# Shaping an antibody against a helical face of a prebacteriocin

A lone tyrosine is the only aromatic residue in this binding site on a prebacteriocin from Lactobacillales. Around it, a mostly helical surface presents aliphatic side chains, serines, acidic residues and several lysines.

Target sequence: MKTRDEKVKAMMDQISTAYSDPDVKKSADAKKILLDSAKELEKSEDVDLVSTRLCKKIATYCFSHPKEPLRALVVLHDQVKHYAVKYDTTALTAMLAGTVWF

The binder is an antibody Fv with a heavy chain (HC) and a light chain (LC).

Starting design: VH: EVQLVQSGAEVKKPGSSVKVSCKASGYTGALQVISWVRQAPGQGLEWMGEILIRNGNAYYAQKFQGRVTITADESTSTAYMELSSLRSEDTAVYYCARLDIDDDFLAYWGQGTLVTVSS VL: NFMLTQPHSVSESPGKTVTISCTRSSGSIGSSPVQWYQQRPGSAPTTVIYRNSKRPSGVPDRFSGSIDSSSNSASLTISGLKTEDEADYYCQSDDISVNELVFGGGTKLTVL

Predicted starting complex, target first:
């Protein structure tokens, strides 16, 4: 079982991996989502709240870009959703089932 | 306050390599991106590449691909830029610069490192 | 890839206003935020404008920035010119297609 510090570190590493993705770097909105989430996580260390907000921001991004969701954001969402105790993934999962991945 | 301190000036022979360091102090956050920008005497600014210090992922301008290597040491918040196969036209001041975490622009600049390539 | 083109030099008298242009060769100027850097001889650049029109703390409000989609350009405007404004000025934007930062060629501002 991971401590709070270990969860914060793991989630920060996952955000960093997504931030360095070439396709994420092409999207100012995606970069902003990740920068804000990293800052919130560093300040609060509240993994549940920050992962909940991050998952919602990623879902909003994907619904706003239905033909061009960023794979790195979808991967990040999947990685951090288990920290997000009250977050419902059903709507995003249904949307992505119809998306062509590269 | 964020400060970027670079290694000292270097004189190199053609064909050799140079490695310039850039240590960030102050707030260093998880998403610290360091860019390298050079300026030949009397010339403009030229972006060489960047690195995310936390994971060591680097990206290079196409012009420098194959000759430049950018690395990082997360434990010391230090980025390194190594330029190989030096030529006289590589004589320049080499700057590191840090992106502002909130607004994504080069907010903090190192003092610059003069690299002189001469026989 | 695109280029950012600036005039090589501009000059104006103290107290007057100068505008330095930065024209993008392809794609829209509005597709990525434009920054402006000031560089005095022997010194590192410093930021005077970011995100097209915003000033970092400590930069006087006589520095302003704008973009114009019809001419596909950005502009740095310096009003109430002072001799201390004499410097090289660079615009910069991101080439999102290749993940590169692009600098303009620079403009030498002379205050006569």
């Amino acid at each position: 079982m991971k401590t709070r510090d270990e969860k914060v570190k793991a989630m920060m590493d996952q955000i960093s991996t997504a931030y360095s993705d070439p396709d994420v770097k092409k999207s100012a909105d995606a970069k902003k989502i990740l920068l804000d989430s990293a800052k919130e996580l560093e300040k609060s260390e509240d993994v549940d709240l920050v992962s909940t907000r991050l998952c919602k921001k990623i879902a909003t991004y994907c619904f706003s870009h239905p033909k061009e969701p960023l794979r790195a954001l979808v991967v990040l969402h999947d990685q951090v959703k288990h920290y997000a105790v009250k977050y419902d993934t059903t709507a995003l999962t249904a949307m992505l089932a119809g998306t062509v991945w590269f | 306050e964020v400060q970027l301190v670079q290694s000292g000036a270097e004189v190199k022979k053609p064909g050799s390599s140079v490695k310039v360091s850039c240590k960030a102090s102050g707030y260093t956050g998880a998403l610290q991106v360091i860019s390298w920008v050079r300026q030949a005497p009397g010339q403009g600014l030229e972006w060489m590449g960047e690195i995310l210090i936390r994971n060591g992922n680097a990206y290079y301008a196409q012009k420098f691909q194959g000759r430049v290597t950018i690395t990082a040491d997360e434990s010391t918040s230090t980025a390194y830029m190594e330029l190989s196969s030096l030529r006289s036209e590589d004589t320049a001041v080499y700057y590191c610069a840090r992106l502002d975490i909130d607004d994504d622009f080069l907010a903090y600049w190192g003092q610059g490192t003069l690299v002189t390539v001469s026989s | 890839n695109f280029m950012l083109t600036q005039p090589h030099s501009v000059s104006e008298s103290p107290g007057k206003t100068v505008t330095i242009s930065c024209t993008r060769s392809s794609g829209s100027i509005g597709s990525s935020p434009v920054q402006w850097y000031q560089q005095r001889p022997g010194s590192a650049p410093t930021t005077v404008i970011y995100r097209n029109s915003k000033r970092p703390s400590g930069v006087p409000d006589r520095f302003s920035g704008s973009i114009d989609s019809s001419s596909n350009s950005a502009s740095l405007t310096i009003s109430g010119l002072k001799t201390e404004d004499e410097a090289d000025y660079y615009c910069q934007s991101d080439d999102i297609s290749v993940n590169e930062l692009v600098f303009g060629g620079g403009t030498k501002l002379t205050v006569l």

Binder residues carry an HC or LC label, and unlabelled residues, such as that tyrosine, Tyr19, belong to the target. Numbering runs sequentially along each chain rather than following an antibody scheme. Each variant is built from and compared with the current lead, the best design so far. All structures and outcomes here are computed predictions, untested by experiment.

## 1. HC R54Q and HC D104S

Carrying HC R54Q and HC D104S, the binder is predicted to fall far short of the starting design. Beforehand, HC Arg54 in CDR-H2 rests against Met12 and forms a salt bridge with Asp13, despite the like charge of nearby Lys9. HC Asp104 in CDR-H3 pairs with Lys31. Neutral replacements cannot keep either bridge, and the variant has no reliable modelled pose. The blame cannot be divided, and neither change is kept.

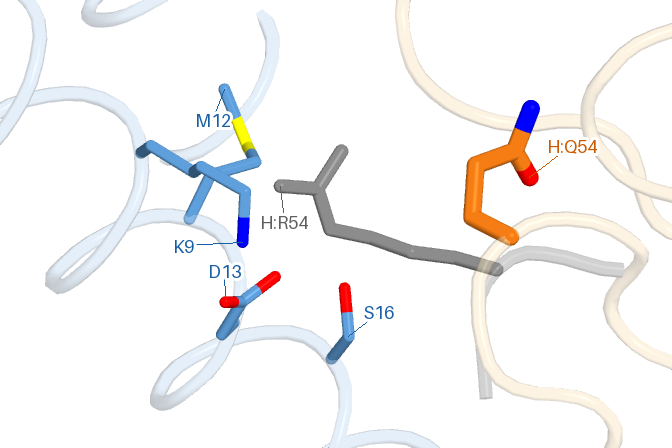
HC R54Q laid onto the earlier pose, with the old side chain gray, the new one orange and target residues Lys9, Met12, Asp13 and Ser16 blue. The close-ups each come from a single predicted structure, whose polar contacts are dashed; the text goes by what most predictions agree on, which may be fewer bonds.

## 2. HC N57V

Built from the starting design, the HC N57V variant is the stronger predicted binder and becomes the current lead. HC Asn57 in CDR-H2 both touches Ser20 and hydrogen-bonds to it, whereas valine keeps only the packing. A polar group must shed water to bond across an interface, so this hydrogen bond may earn less than it costs.

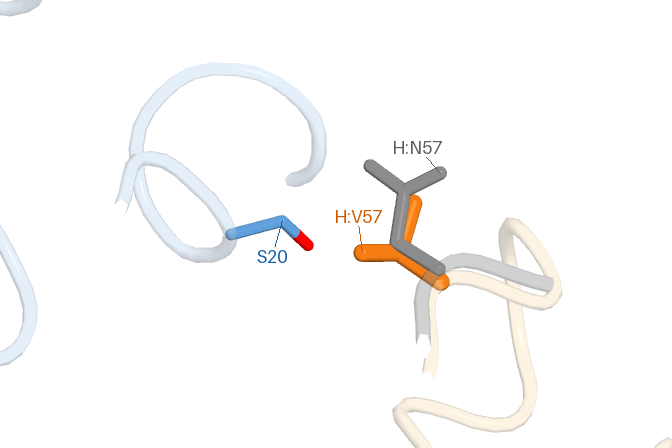
HC N57V beside target Ser20.

## 3. HC G29R

No effect on affinity is expected from HC G29R, and the current lead stands. HC Gly29 in CDR-H1 only grazes Glu42. Arginine brushes Lys39 and Glu42 without forming a salt bridge, while HC Leu31 loses its contact with Tyr19. Merely placing a charge near its opposite seems insufficient.

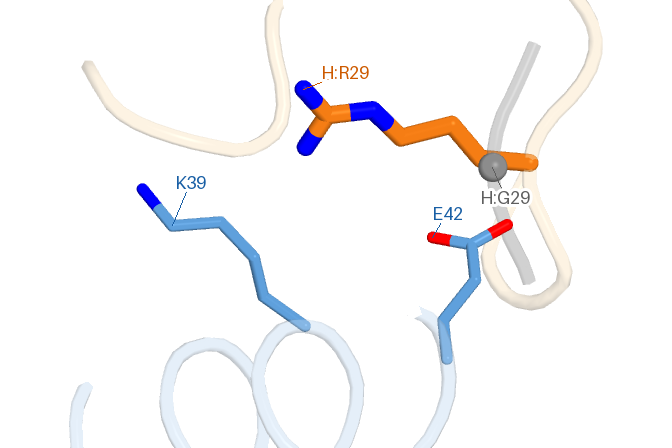
HC G29R near target Lys39 and Glu42.

## 4. HC V57Y and HC L99F

What HC V57Y and HC L99F produce is weaker predicted binding, so both are dropped. HC Tyr57 lies against Ser20 as valine does, gaining no partner for its extra bulk. In CDR-H3, HC Leu99 skims Tyr19, but phenylalanine finds no consistent target contact. Either ring could be the poorer fit.

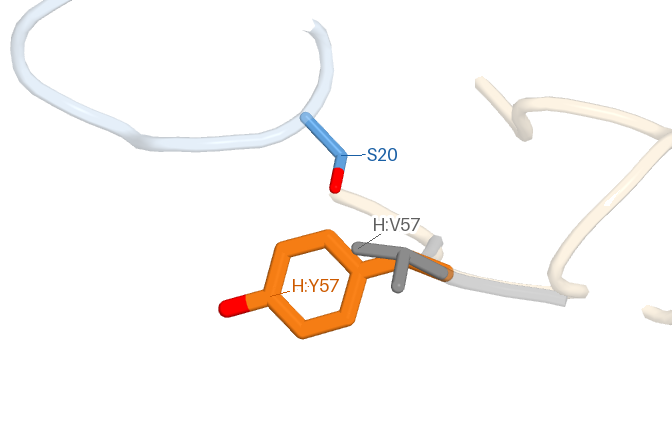
HC V57Y beside target Ser20.

## 5. HC R54L

Taken on its own, HC R54L appears to strongly disfavor binding in the prediction. Leucine could in principle replace arginine's nonpolar contact with Met12, but it offers Asp13 no charge, and the binder can no longer be placed with confidence. This suggests that the salt bridge matters, in keeping with variant 1. Arginine stays.

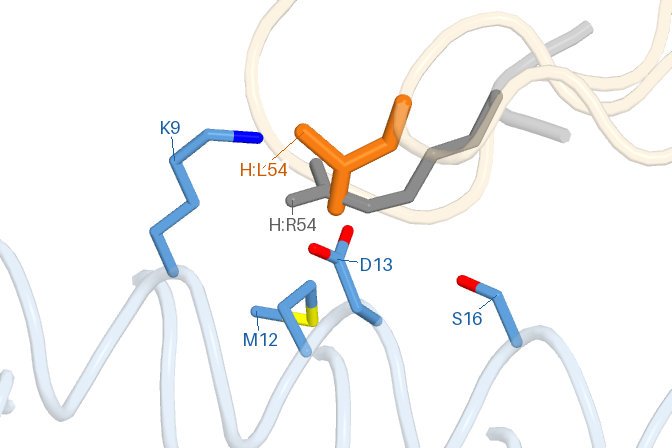
HC R54L among target Lys9, Met12, Asp13 and Ser16.

## 6. HC A30K

With HC A30K, the binder is predicted to underperform the current lead by a wide margin. HC Ala30 in CDR-H1 sits against Met12, while the lysine variant yields no dependable pose. A long, charged side chain probably cannot be accommodated where a methyl group meets the helix, and alanine is retained.

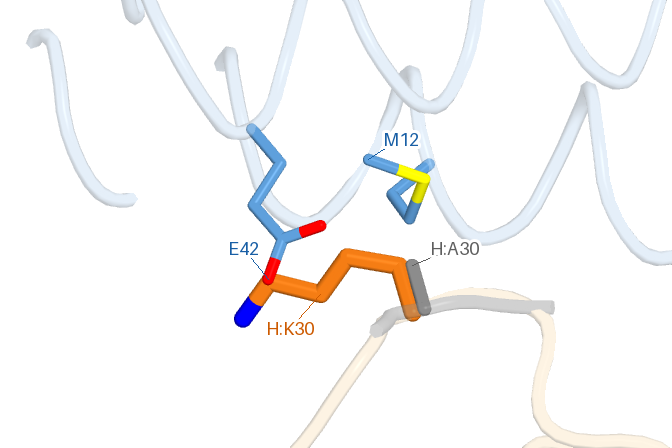
HC A30K with target Met12 and Glu42.

## 7. HC N55H and HC I101Y

The variant combining HC N55H and HC I101Y is a far weaker predicted binder and is set aside. HC Asn55 in CDR-H2 hydrogen-bonds to Ser20 and the backbone of Ser16, while HC Ile101 in CDR-H3 leans on Leu35. With rings at both positions, the pose becomes uncertain. Lost hydrogen bonds or crowding could be responsible, but the changes cannot be judged separately.

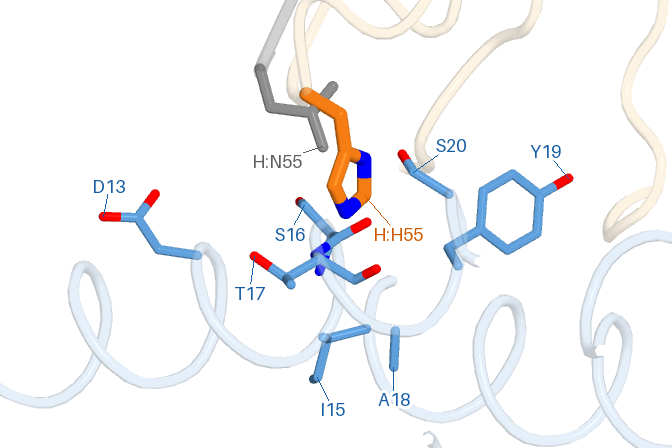
HC N55H laid onto the earlier pose, near target Ser16, Thr17, Tyr19 and Ser20.

## 8. HC D102T

The expected effect of HC D102T on affinity is detrimental. HC Asp102 in CDR-H3 forms a salt bridge with Lys39, which threonine reduces to a hydrogen bond. LC Asn99 also loses touch with Lys25. A neutral hydroxyl seems a poorer partner for Lys39 than a carboxylate, and aspartate remains.

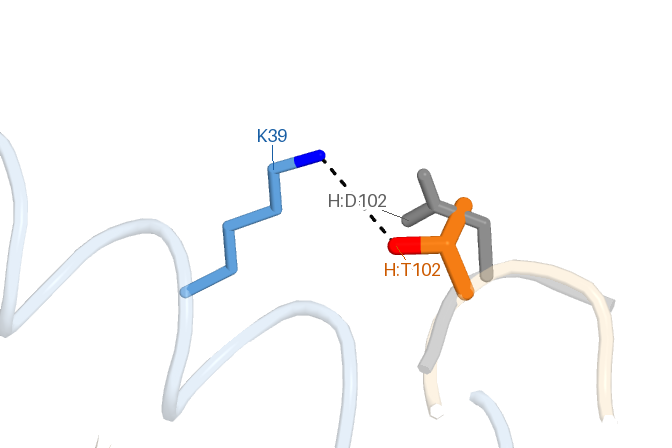
HC D102T beside target Lys39.

## 9. LC N99E

What LC N99E yields is weaker predicted binding, and it is not kept. LC Asn99 in CDR-L3 lies against Lys25. Glutamate does the same but forms no salt bridge, despite its complementary charge. The contacts do not explain the decline, though partly burying an unpaired charge might.

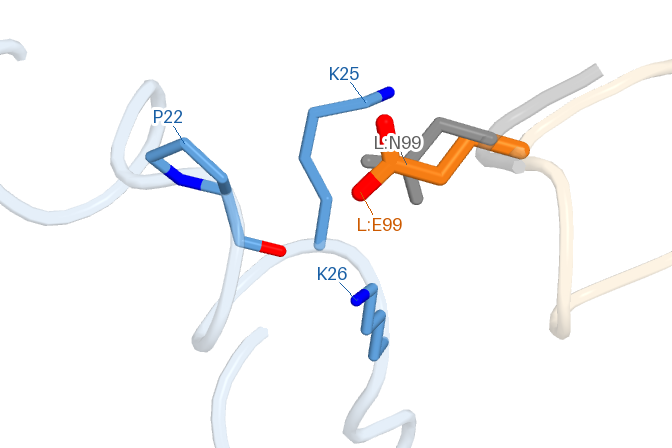
LC N99E near target Pro22, Lys25 and Lys26.

## 10. LC N99L

On its own, LC N99L is predicted to favor binding strongly, and this variant becomes the current lead. Where asparagine meets only Lys25, leucine nestles against Pro22, Lys25 and Lys26. Lysine is charged only at its tip, so its hydrocarbon stem can join a proline ring in a nonpolar patch. That would explain why leucine suits this position better than asparagine or glutamate.

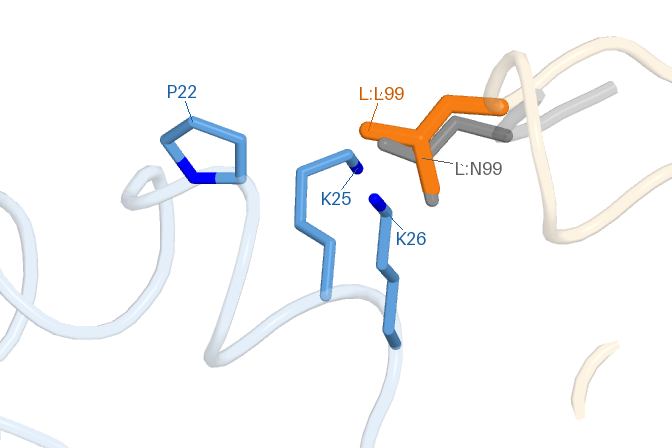
LC N99L near target Pro22, Lys25 and Lys26.

## 11. HC L31A

The binder carrying HC L31A falls far below the current lead in predicted binding. HC Leu31 in CDR-H1 spans Ser16, Tyr19, Leu35 and Ala38, whereas alanine reaches only Tyr19. A new hydrogen bond from the HC Ala30 backbone to Ser16 does not compensate. Shortening the side chain likely leaves a hollow in the nonpolar center of the interface, and leucine stays.

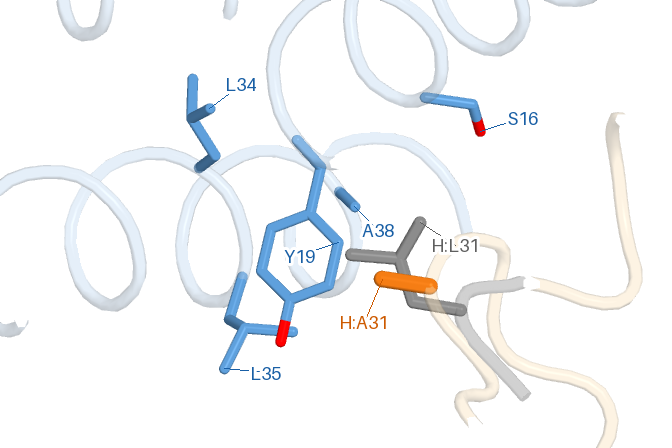
HC L31A among target Ser16, Tyr19, Leu34, Leu35 and Ala38.

## 12. HC E50Y

Made from the current lead, the HC E50Y variant is much the weaker predicted binder and is discarded. HC Glu50 in CDR-H2 forms a salt bridge with Lys25, and with tyrosine there, no trustworthy arrangement of the complex emerges. The change removes a charge and adds bulk, either of which could do the damage.

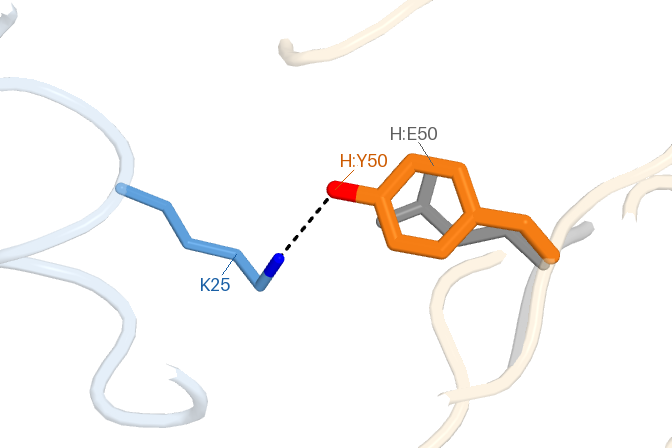
HC E50Y beside target Lys25.

## 13. HC A30K and LC I96E

The computed effect of HC A30K with LC I96E on affinity is severely detrimental, and neither is adopted. In the current lead, HC Ala30 touches Met12 and LC Ile96 in CDR-L3 rests on Lys26. The variant cannot be positioned reliably. Since HC A30K alone behaves this way in variant 6, the result says little about LC I96E.

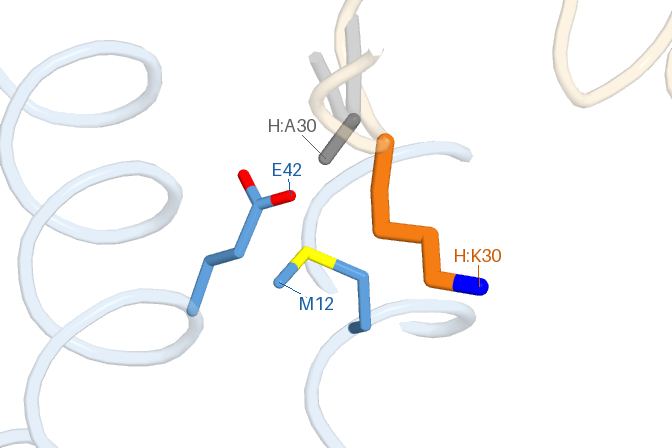
HC A30K with target Met12 and Glu42.

## 14. HC L52V

What HC L52V produces is far weaker modelled binding, so leucine is kept. HC Leu52 in CDR-H2 presses on Ser16, while valine contacts Tyr19 instead. Elsewhere, HC Arg54 picks up Ser16, the HC Ala30 backbone bonds to Glu42, and LC Ile96 leaves Lys26. Such scattered shifts suggest that the shorter, beta-branched side chain alters how the whole antibody sits.

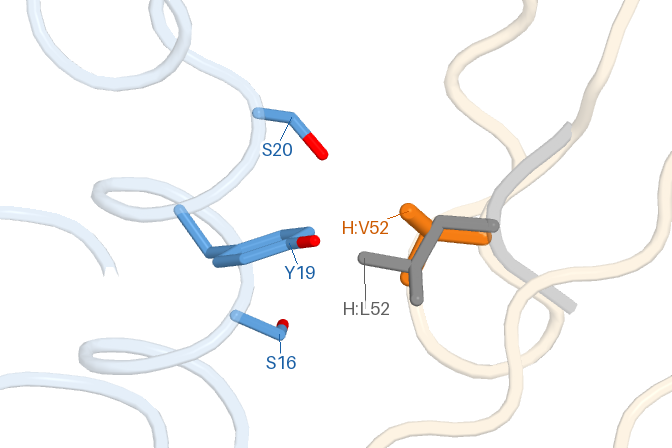
HC L52V near target Ser16, Tyr19 and Ser20.

## 15. HC I101M and HC D104E

Taken together, HC I101M and HC D104E are predicted to favor binding, and both enter the current lead. Methionine keeps isoleucine's contact with Leu35 and extends to Tyr19, while glutamate preserves the salt bridge to Lys31. HC Ala30 also gains packing against Ala38 and Glu42, plus a backbone hydrogen bond to Glu42. Longer, more flexible side chains may let CDR-H3 settle better, but neither change can claim the credit alone.

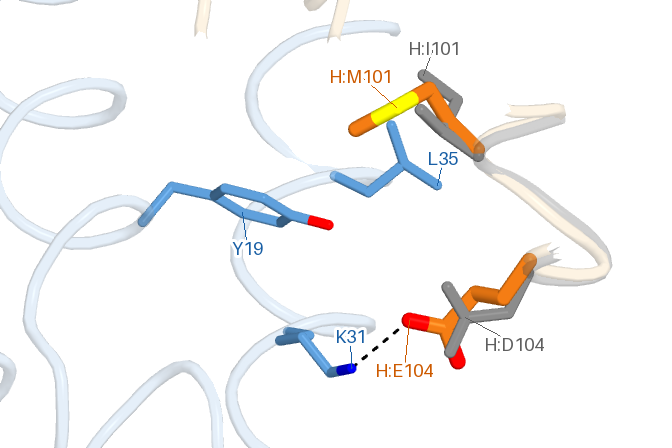
HC I101M and HC D104E with target Tyr19, Lys31 and Leu35.

## 16. HC G29P

Carrying HC G29P, the binder roughly matches the current lead in predicted binding, and glycine stays. Proline, like glycine, makes only glancing contact with Glu42. HC Ala30 loses its packing against Ala38 and Glu42 at no evident cost. Together with variant 3, this points to a tolerant position at the edge of the interface.

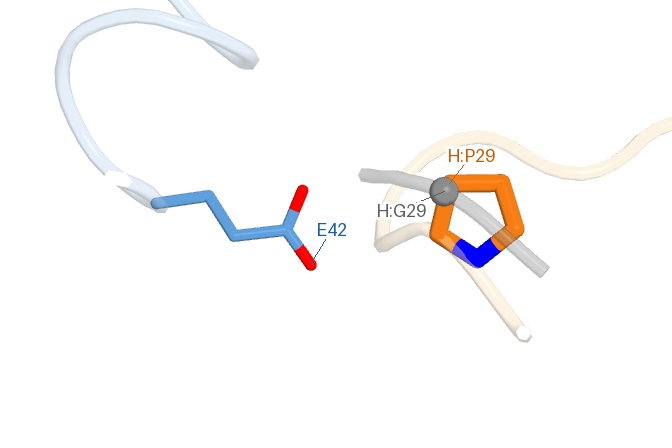
HC G29P near target Glu42.

## 17. HC N55L

The HC N55L variant is predicted to bind far more weakly than the current lead and is dropped. Leucine touches Ser16 and Thr17 but cannot reproduce asparagine's hydrogen bonds to Ser20 and the Ser16 backbone. HC Ala30 also loses its hold on Ala38 and Glu42, hydrogen bond included. Unlike the asparagine replaced in variant 2, HC Asn55 seems to need its amide, perhaps to fix the loop against the helix.

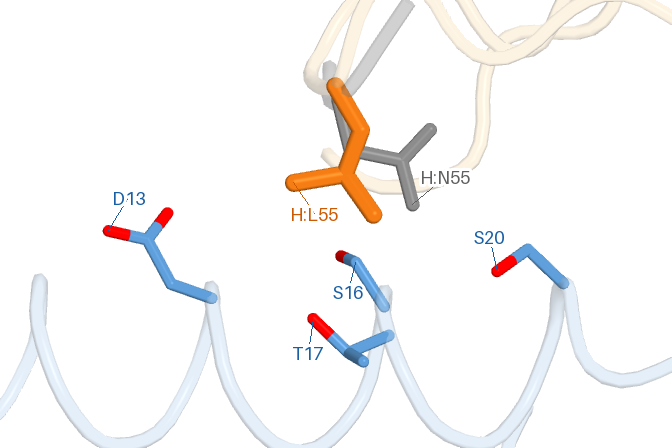
HC N55L among target Asp13, Ser16, Thr17 and Ser20.

## 18. HC D102G

The predicted effect of HC D102G on affinity is detrimental, leaving the current lead unchanged. Glycine removes an awkward approach to the like-charged Asp36, but it gives up the Lys39 salt bridge and only brushes Leu35 and Lys39. HC Met101 loses Tyr19, and HC Ala30 its packing against Ala38 and Glu42. Read alongside variant 8, the bridge appears worth the nearby repulsion.

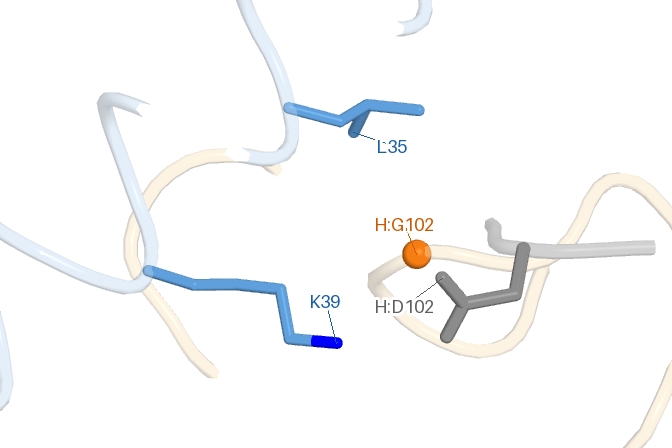
HC D102G near target Leu35 and Lys39.

## The final design and what this target wants

The best design is variant 15, which carries HC N57V, HC I101M, HC D104E and LC N99L. It is predicted to bind far better than the starting design, and its interface is modelled with confidence.

Final sequence: VH: EVQLVQSGAEVKKPGSSVKVSCKASGYTGALQVISWVRQAPGQGLEWMGEILIRNGVAYYAQKFQGRVTITADESTSTAYMELSSLRSEDTAVYYCARLDMDDEFLAYWGQGTLVTVSS VL: NFMLTQPHSVSESPGKTVTISCTRSSGSIGSSPVQWYQQRPGSAPTTVIYRNSKRPSGVPDRFSGSIDSSSNSASLTISGLKTEDEADYYCQSDDISVLELVFGGGTKLTVL

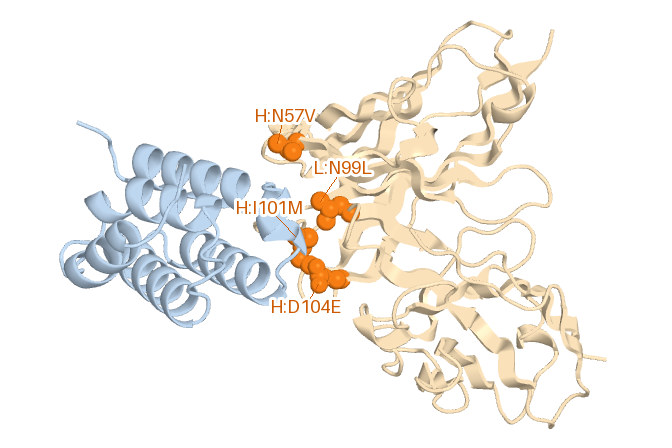
The final complex, with the target pale blue, the binder pale orange and side chains that differ from the start as orange spheres.

The predictions favor aliphatic side chains with enough reach over the center of the site: HC Leu31 across Ser16, Tyr19, Leu35 and Ala38, and HC Leu52 against Ser16. HC Met101 joins them on Tyr19 and Leu35, although its benefit is seen only together with HC Glu104. They also favor LC Leu99 on the patch formed by Pro22, Lys25 and Lys26, and compact HC Val57 beside Ser20.

Around this packing, the preferred polar partners are HC Asn55 for Ser20 and the Ser16 backbone, HC Arg54 for Asp13, HC Glu50 for Lys25 and HC Asp102 for Lys39. Every lead also keeps an acid at HC position 104, facing Lys31.

The predictions argue against shortening the central leucines, neutralizing established salt bridges, replacing the HC Asn55 amide, or putting lysine at HC position 30 or glutamate at LC position 99. HC position 29 accepts arginine or proline without gain. Although this surface is rich in lysine, an acid appears useful where it pairs with a charged tip, while a nonpolar side chain is favored along the stems.